Student: The target is a bacterial MmcQ/YjbR family DNA-binding protein: MNAEDFRRIALGMADAAEGAHMGHPDFRVNGRIFATIHPDHQFGMVKLTPDQQERFVREHRATFAPEKGAWGRQGCTSVRLETADEDTLGEAMTLAWQNTATTRAAGRPRVKAARATRSSRKR

The starting design is an antibody Fv, numbered sequentially along each chain: VH: QITLKESGPTLVKPTQTLTLTCTFSGFFQFDFLMKASWIRQPPGKALEWLASIMSYDKKYYNPSLKSRLTVTKDTSKNQVVLTMTNMDPVDTATYYCARLYKNRLVYWGQGTLVTVSS VL: DIQMTQSPSSLSTSVGDRVTITCRASQDISNKLAWYQQKPGKAPKLLIYDATSLQSGVASRFSGSGSGTDFTFTISSLQPEDVATYFCQQYYSYPYTFGQGTKLEIK

Here is the predicted structure of the unmutated complex.
């Protein structure tokens, strides 16, 4: 798969919006990031729980790995786009969306989705 | 925790159209990526694949039954629907839906017995 | 259509025994073969995919081997809960087809 495939799958999630985080694409629901594309466009990131991450890394070692540092320990998981397939990425993306969509932001104002792209809905 | 459940009539008369619904639960995003298959099993006989509905609504049918089968998705209801026309007593079977993942039938519903009789 | 032929059609053996079931495809299907367990009144459960790979959550006593046309399913040490009918299935090409099943019983 490539970055455009990743983007299409992320924006296919209910109420998903595209934004930017430090100069590269991110994907949000209720103003919170559930997925990103790395600047190199060779990797994506999905926000899994630590338990979900362990399963995906164990079952798909060529494709999934923890992100570096504290992000990885919290469940943020890198996705090698070259080896990813639609079924596996779709499952991971759905979980990342679900984890994020059901989480309440403690004490913070909701950040509006900055860019819901109309072109991403040509499906 | 993905679950599948078949629903529809358990008794159908010959020549009638059967409509079966498979409802997915425990899934917030039943959409364009979800793939499913319908399989039947006559009492005491082998499983027979009927149809698959794939990503982006691509469909495959068992050639021996193709003119009688229609499979569709309803993403707003988390459902896959099978329609089978011109039912005959030989079509009496347990009908299963199953989640298709990398061409594998990973999760199956409990099945529903459909009896075709006058 | 690709025909799948299982052998034996039934098998009766003792707890702790090694069980072997074979499946032959009528043409080369590479490794696109799955093994399912079906208990009476229940839906099939996927055990093995791609001929040799163990499905997540399936006990390690189950295994598969083979490629091309000849495939083998093995239970290394039969347990009481393994009483079931076992099916092979090819997914190399449409229509997907199943073996007729092997009924496994305990003596």
């Amino acid at each position: 798969m490539n970055a455009e495939d990743f983007r299409r799958i992320a924006l296919g999630m209910a109420d998903a919006a595209e934004g930017a985080h430090m100069g590269h694409p991110d994907f949000r629901v209720n103003g919170r990031i559930f997925a990103t594309i790395h600047p190199d466009h060779q990797f994506g990131m999905v926000k899994l729980t630590p338990d979900q991450q362990e399963r995906f890394v164990r079952e798909h070692r060529a494709t999934f790995a923890p992100e570096k540092g504290a992000w990885g320990r919290q469940g943020c998981t890198s996705v090698r786009l070259e080896t990813a397939d639609e079924d596996t990425l779709g499952e991971a993306m759905t979980l990342a969306w679900q984890n994020t969509a059901t989480t309440r932001a403690a004490g913070r104002p909701r950040v509006k989705a900055a860019r819901a792209t109309r072109s991403s809905r040509k499906r | 925790q993905i679950t599948l459940k078949e629903s529809g009539p358990t008794l159908v008369k010959p020549t009638q159209t059967l409509t079966l619904t498979c409802t997915f639960s425990g899934f917030f995003q039943f959409d364009f990526l979800m793939k499913a298959s319908w399989i039947r099993q006559p009492p005491g006989k082998a499983l027979e694949w009927l149809a698959s509905i794939m990503s982006y609504d691509k469909k495959y049918y068992n050639p021996s039954l193709k003119s009688r089968l229609t499979v569709t998705k309803d993403t707003s209801k988390n459902q896959v629907v099978l329609t089978m026309t011109n039912m005959d007593p030989v079509d009496t079977a347990t009908y299963y839906c199953a989640r298709l993942y990398k061409n594998r039938l990973v999760y199956w519903g409990q099945g529903t017995l459909v009896t075709v009789s006058s | 259509d690709i025909q799948m032929t299982q052998s034996p059609s039934s098998l009766s053996t003792s707890v702790g025994d090694r069980v072997t079931i074979t499946c032959r495809a009528s043409q080369d299907i590479s490794n696109k073969l799955a093994w399912y367990q079906q208990k009476p009144g229940k839906a099939p459960k996927l055990l093995i995919y791609d001929a040799t790979s163990l499905q997540s959550g399936v006990a390690s006593r189950f295994s598969g081997s083979g490629s091309g046309t000849d495939f083998t399913f093995t239970i290394s040490s039969l347990q009481p809960e393994d009483v079931a009918t076992y099916f092979c299935q090819q997914y190399y090409s449409y229509p997907y087809t199943f073996g007729q099943g092997t009924k496994l019983e305990i003596k």

How does it sit?

Tutor: The structures and outcomes here are all computed, not measured, and may be mistaken. Heavy-chain Phe32 and Leu33 lie against target Ile9, while heavy-chain Phe28 and Gln29 meet target Gln98 and Thr94. Heavy-chain Lys35, Ser55, Tyr101 and Lys102 engage an acidic patch made of target Asp85, Glu86, Asp87 and Glu91. Heavy-chain Tyr56 hydrogen-bonds to target Arg8. This design is our first reference.

Student: What happens in round one, with heavy-chain Phe28 to Leu and Lys102 to Pro?

Tutor: The variant is a poorer predicted binder, with no reliable placement. Lys102 forms a salt bridge with target Asp85 and a backbone hydrogen bond to target Asp87. Proline has neither a charge nor a backbone NH, which may matter, though shrinking Phe28 could also contribute.

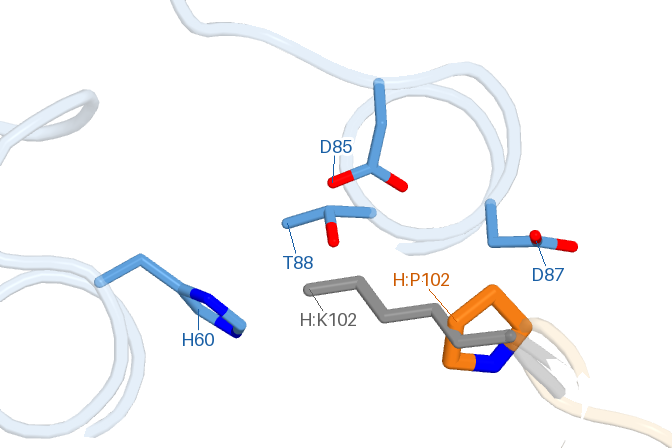
Heavy-chain Lys102 to Pro on the earlier pose, with the old side chain gray, the new one orange, and target Asp85, Asp87 and Thr88 blue. Each close-up shows one of several predicted models, with close polar atoms joined by dashes; the discussion ignores those that don't recur across predictions.

Student: And heavy-chain Tyr101 to Phe?

Tutor: That too is a poorer predicted binder, and its pose is uncertain. The ring stays but the hydroxyl goes, suggesting that the hydrogen bonds to target Thr88 and Glu91 help anchor the loop.

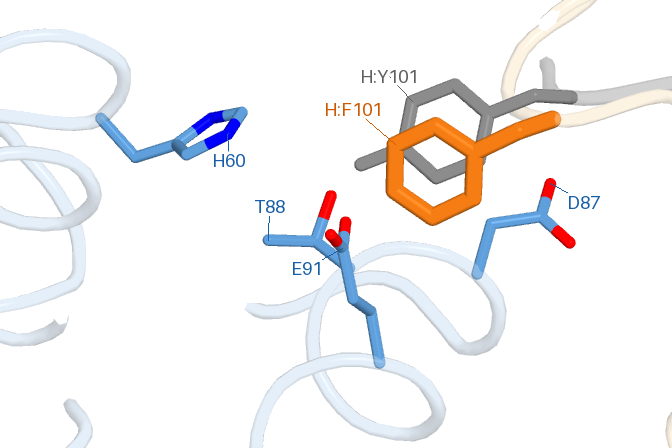
Heavy-chain Tyr101 to Phe beside target Asp87, Thr88 and Glu91.

Student: Round three combines heavy-chain Phe28 to Asn and Tyr101 to Ile with light-chain Ser56 to Phe.

Tutor: The result is a poorer predicted binder that finds no clear position. Isoleucine cannot reproduce the tyrosine's hydrogen bonds, and asparagine removes the ring resting on target Gln98. The serine has no stable contact here, but the mutations' effects cannot be separated.

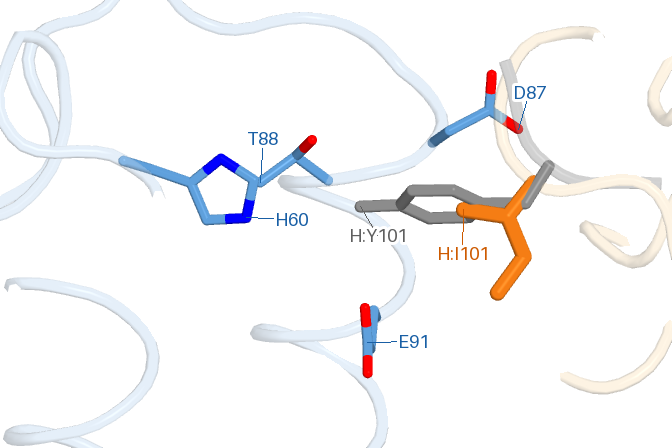
Heavy-chain Tyr101 to Ile, overlaid on the earlier pose near target Asp87, Thr88 and Glu91.

Student: What about heavy-chain Lys35 to Trp with Tyr101 to Lys?

Tutor: Again we get a poorer predicted binder, without a dependable pose. Tryptophan cannot keep the salt bridge to target Asp87, and a new lysine at 101 apparently does not compensate, despite the acidic surroundings.

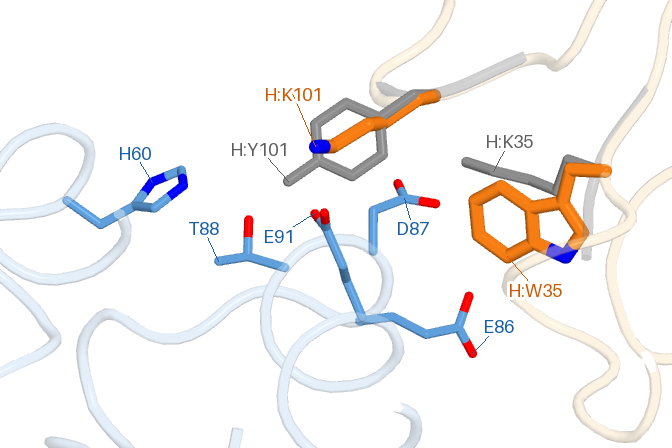
Heavy-chain Tyr101 to Lys and Lys35 to Trp on the earlier pose, with target Glu86, Asp87 and Glu91.

Student: Round five takes heavy-chain Phe30 to Leu and Leu100 to Ile.

Tutor: This is a better predicted binder and becomes the reference. Phe30 makes no lasting contact, whereas Leu30 nestles against target Gly12, Met13 and Gly90. Glycines leave the backbone exposed, so a compact hydrophobic group may fit closely there. The antibody shifts, bringing heavy-chain Phe32 onto target Glu86 and Gly90, and heavy-chain Leu33 onto target Asp87. Position 100 stays off the target, though it could act indirectly.

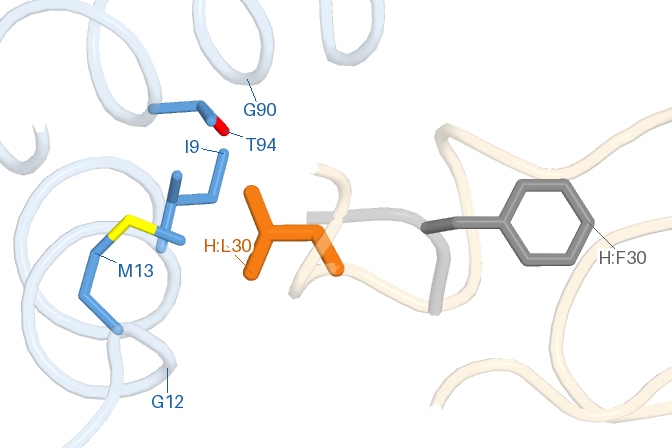
Heavy-chain Phe30 to Leu in the new pose, among target Gly12, Met13 and Gly90.

Student: Next come heavy-chain Lys102 to Asn and Val106 to Asp, plus light-chain Tyr94 to Trp.

Tutor: Together they make a better predicted binder, and all are carried forward. In a shifted pose, Asn102 trades the salt bridge for hydrogen bonds to target Asp85 and Thr88, keeping the backbone bond to Asp87. A short, neutral amide thus seems sufficient here. The other mutations make no consistent contact, but may share the credit.

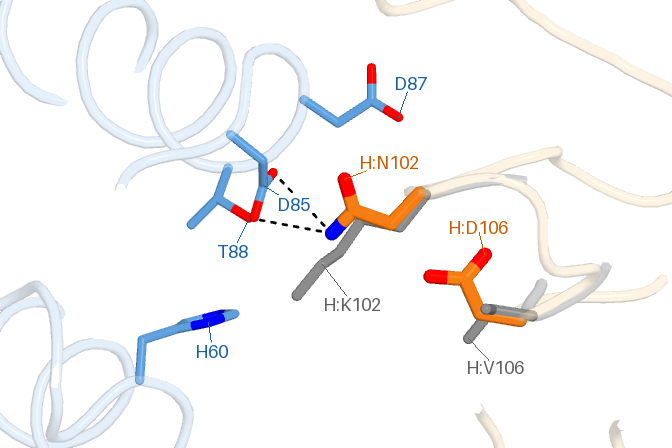
Heavy-chain Lys102 to Asn and Val106 to Asp, with target Asp85, Asp87 and Thr88.

Student: How does heavy-chain Phe32 to Tyr fare?

Tutor: It is a far poorer predicted binder and cannot be placed reliably. Phe32 sits against target Ile9, Glu86 and Gly90, where an added hydroxyl may lack room or a hydrogen-bond partner.

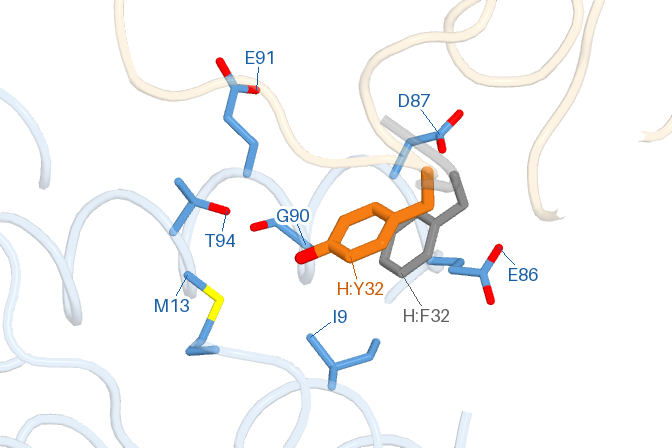
Heavy-chain Phe32 to Tyr on the earlier pose, near target Ile9, Glu86 and Gly90.

Student: Round eight pairs heavy-chain Leu30 to Phe with light-chain Tyr92 to Asn.

Tutor: A much poorer predicted binder results, with no settled pose. Losing leucine's fit against target Gly12, Met13 and Gly90 would agree with round five. Still, Tyr92 could matter without touching the target.

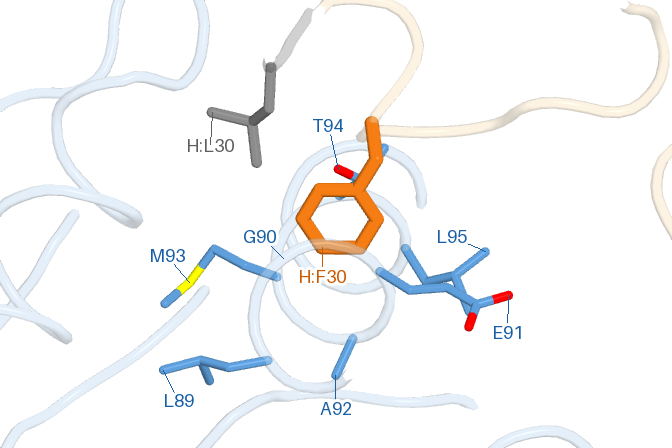
Heavy-chain Leu30 to Phe on the earlier pose, alongside target Gly90, Met93 and Thr94.

Student: What of heavy-chain Leu33 to Tyr and Tyr56 to Gly?

Tutor: That combination is a poorer predicted binder. Leu33 rests on target Asp87 and Gly90, whereas Tyr33 hydrogen-bonds to target Thr94 and the Glu91 backbone. Gly56 gives up a faint contact with target Arg8. As the pose moves, heavy-chain Leu30 leaves target Gly90, and light-chain Ser56 loses the hydrogen bond it makes to target Glu59 in the reference. The new bonds apparently do not repay these losses.

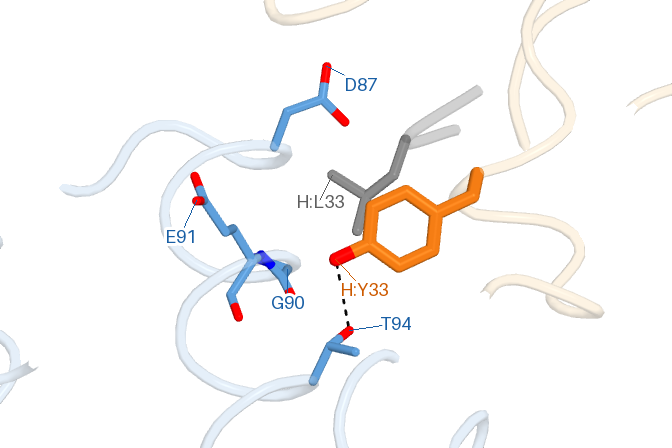
Heavy-chain Leu33 to Tyr with target Asp87, Gly90, Glu91 and Thr94.

Student: And heavy-chain Phe27 to His with Leu33 to Ile?

Tutor: This one is a far poorer predicted binder. His27 loses the phenylalanine's packing against target Trp97, and residue 33 moves from target Asp87 and Gly90 to Ile9 and Glu86. Either change might outweigh the polar contacts that heavy-chain Lys35 and Ser55 gain with target Glu86.

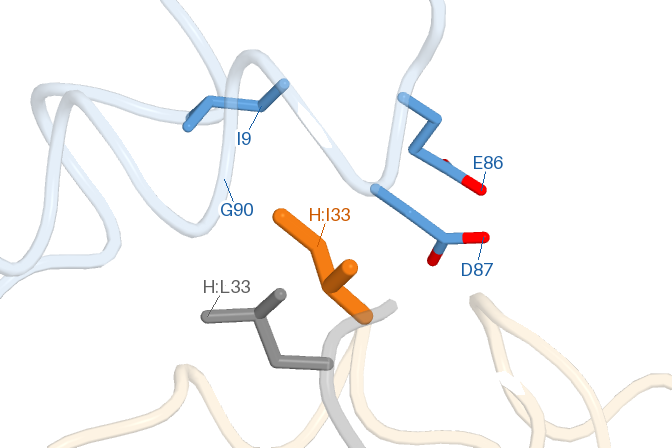
Heavy-chain Leu33 to Ile in the new pose, near target Ile9, Glu86, Asp87 and Gly90.

Student: Round eleven has heavy-chain Phe32 to Thr and Ser55 to Ala, with light-chain Ser56 to Asp.

Tutor: They yield a much poorer predicted binder whose placement is unclear. Threonine cannot cover the ring's surface, alanine drops a hydroxyl near target Glu86, and aspartate may repel target Glu59. Any of these could contribute.

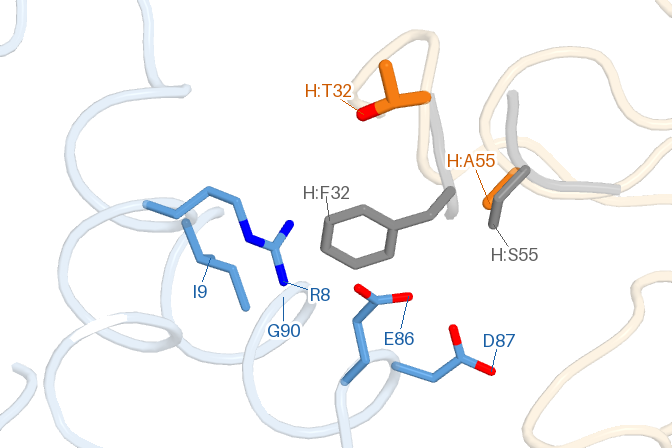
Heavy-chain Phe32 to Thr and Ser55 to Ala on the earlier pose, with target Ile9, Glu86 and Gly90.

Student: What does heavy-chain Phe32 to Asn do alone?

Tutor: It makes the design a poorer predicted binder. The small polar side chain lets go of target Ile9, Glu86 and Gly90, and the antibody repositions. This site seems to prefer a nonpolar ring.

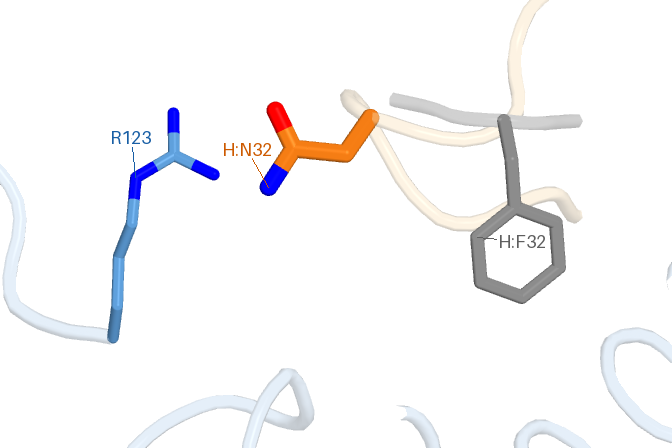
Heavy-chain Phe32 to Asn in the new pose, with target Arg123.

Student: Then heavy-chain Phe27 to Ile, Leu33 to Thr and Tyr101 to Gln?

Tutor: That variant is a far poorer predicted binder, lacking a trustworthy pose. It removes the rings lying on target Trp97 and Glu91 and shortens the side chain against target Gly90, so several packing losses may add up.

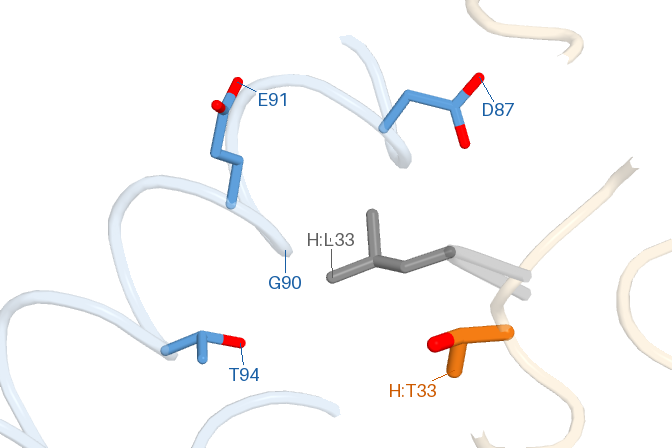
Heavy-chain Leu33 to Thr on the earlier pose, beside target Asp87 and Gly90.

Student: How about heavy-chain Leu33 to Tyr by itself?

Tutor: Alone, it is also a poorer predicted binder. Where leucine lies against target Asp87 and Gly90, tyrosine only grazes Gly90. Heavy-chain Leu30 also leaves target Gly12 and Gly90, suggesting that the larger ring displaces the loop.

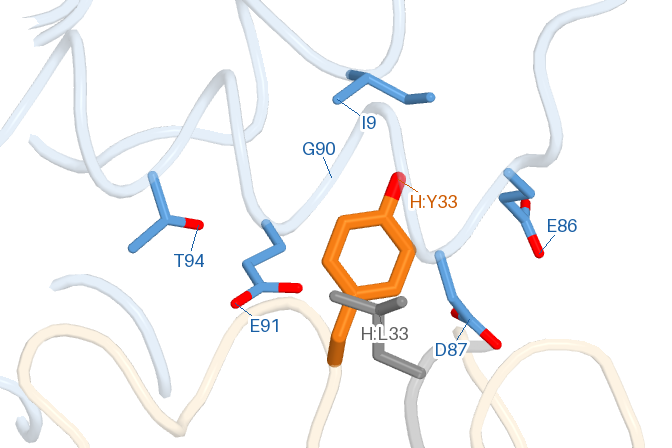
Heavy-chain Leu33 to Tyr near target Glu86, Asp87 and Gly90.

Student: And heavy-chain Tyr56 to Phe?

Tutor: It is a better predicted binder and becomes the reference. Tyr56 by now only brushes target Arg8, while Phe56 rests against it, perhaps because a ring without its hydroxyl settles more easily along arginine. The pose adjusts too: heavy-chain Lys35 gains a salt bridge to target Glu86, and heavy-chain Phe32 leaves target Glu86 and Gly90 for Gly12, which heavy-chain Leu30 releases.

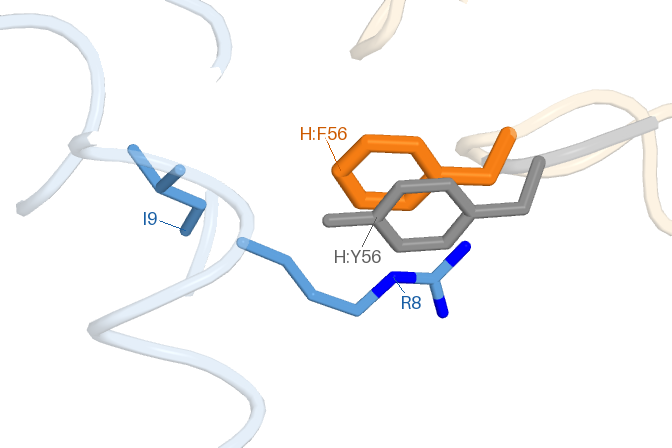
Heavy-chain Tyr56 to Phe in the new pose, with target Arg8 and Ile9.

Student: Which design is best overall?

Tutor: This latest reference: VH: QITLKESGPTLVKPTQTLTLTCTFSGFFQLDFLMKASWIRQPPGKALEWLASIMSFDKKYYNPSLKSRLTVTKDTSKNQVVLTMTNMDPVDTATYYCARIYNNRLDYWGQGTLVTVSS VL: DIQMTQSPSSLSTSVGDRVTITCRASQDISNKLAWYQQKPGKAPKLLIYDATSLQSGVASRFSGSGSGTDFTFTISSLQPEDVATYFCQQYYSWPYTFGQGTKLEIK

It carries heavy-chain Leu30, Phe56, Ile100, Asn102 and Asp106, plus light-chain Trp94. It is a far better predicted binder than the start, with moderate confidence in the modelled interface.

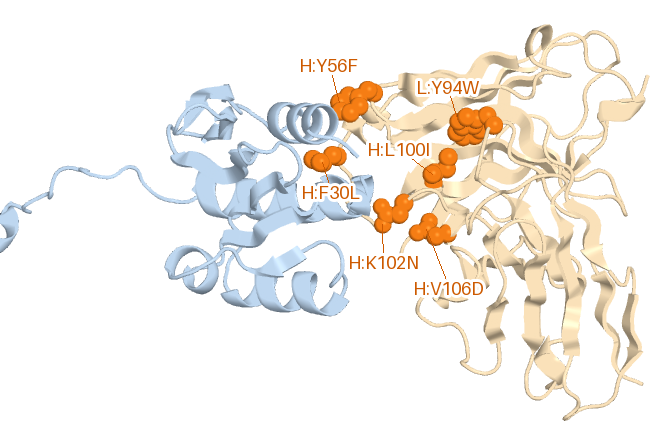
The whole final complex, with the target pale blue, the binder pale orange and side chains that differ from the start as orange spheres.

Student: So what does this target want from a binder?

Tutor: The predictions favor hydrophobic packing beside a polar network. On the heavy chain, packing comes from a compact Leu30 against target Met13 and Gly90, and from nonpolar rings: Phe32 on target Ile9 and Gly12, and Phe56 on target Arg8. Leucine is preferred at heavy-chain 33, beside target Glu86.

The acidic patch suits a positive charge and hydrogen-bond donors. Heavy-chain Lys35 pairs with target Glu86 and Asp87, while heavy-chain Ser55, Tyr101 and Asn102 bond to target Glu86, Glu91 and Thr88, respectively.

On the heavy chain, the predictions argue against polar groups at 32, tyrosine at 33 and losing the hydroxyl at 101. Less certainly, since those mutations come in combinations, they also disfavor phenylalanine at 30, proline at 102, and replacing Phe27, Phe28 or Lys35.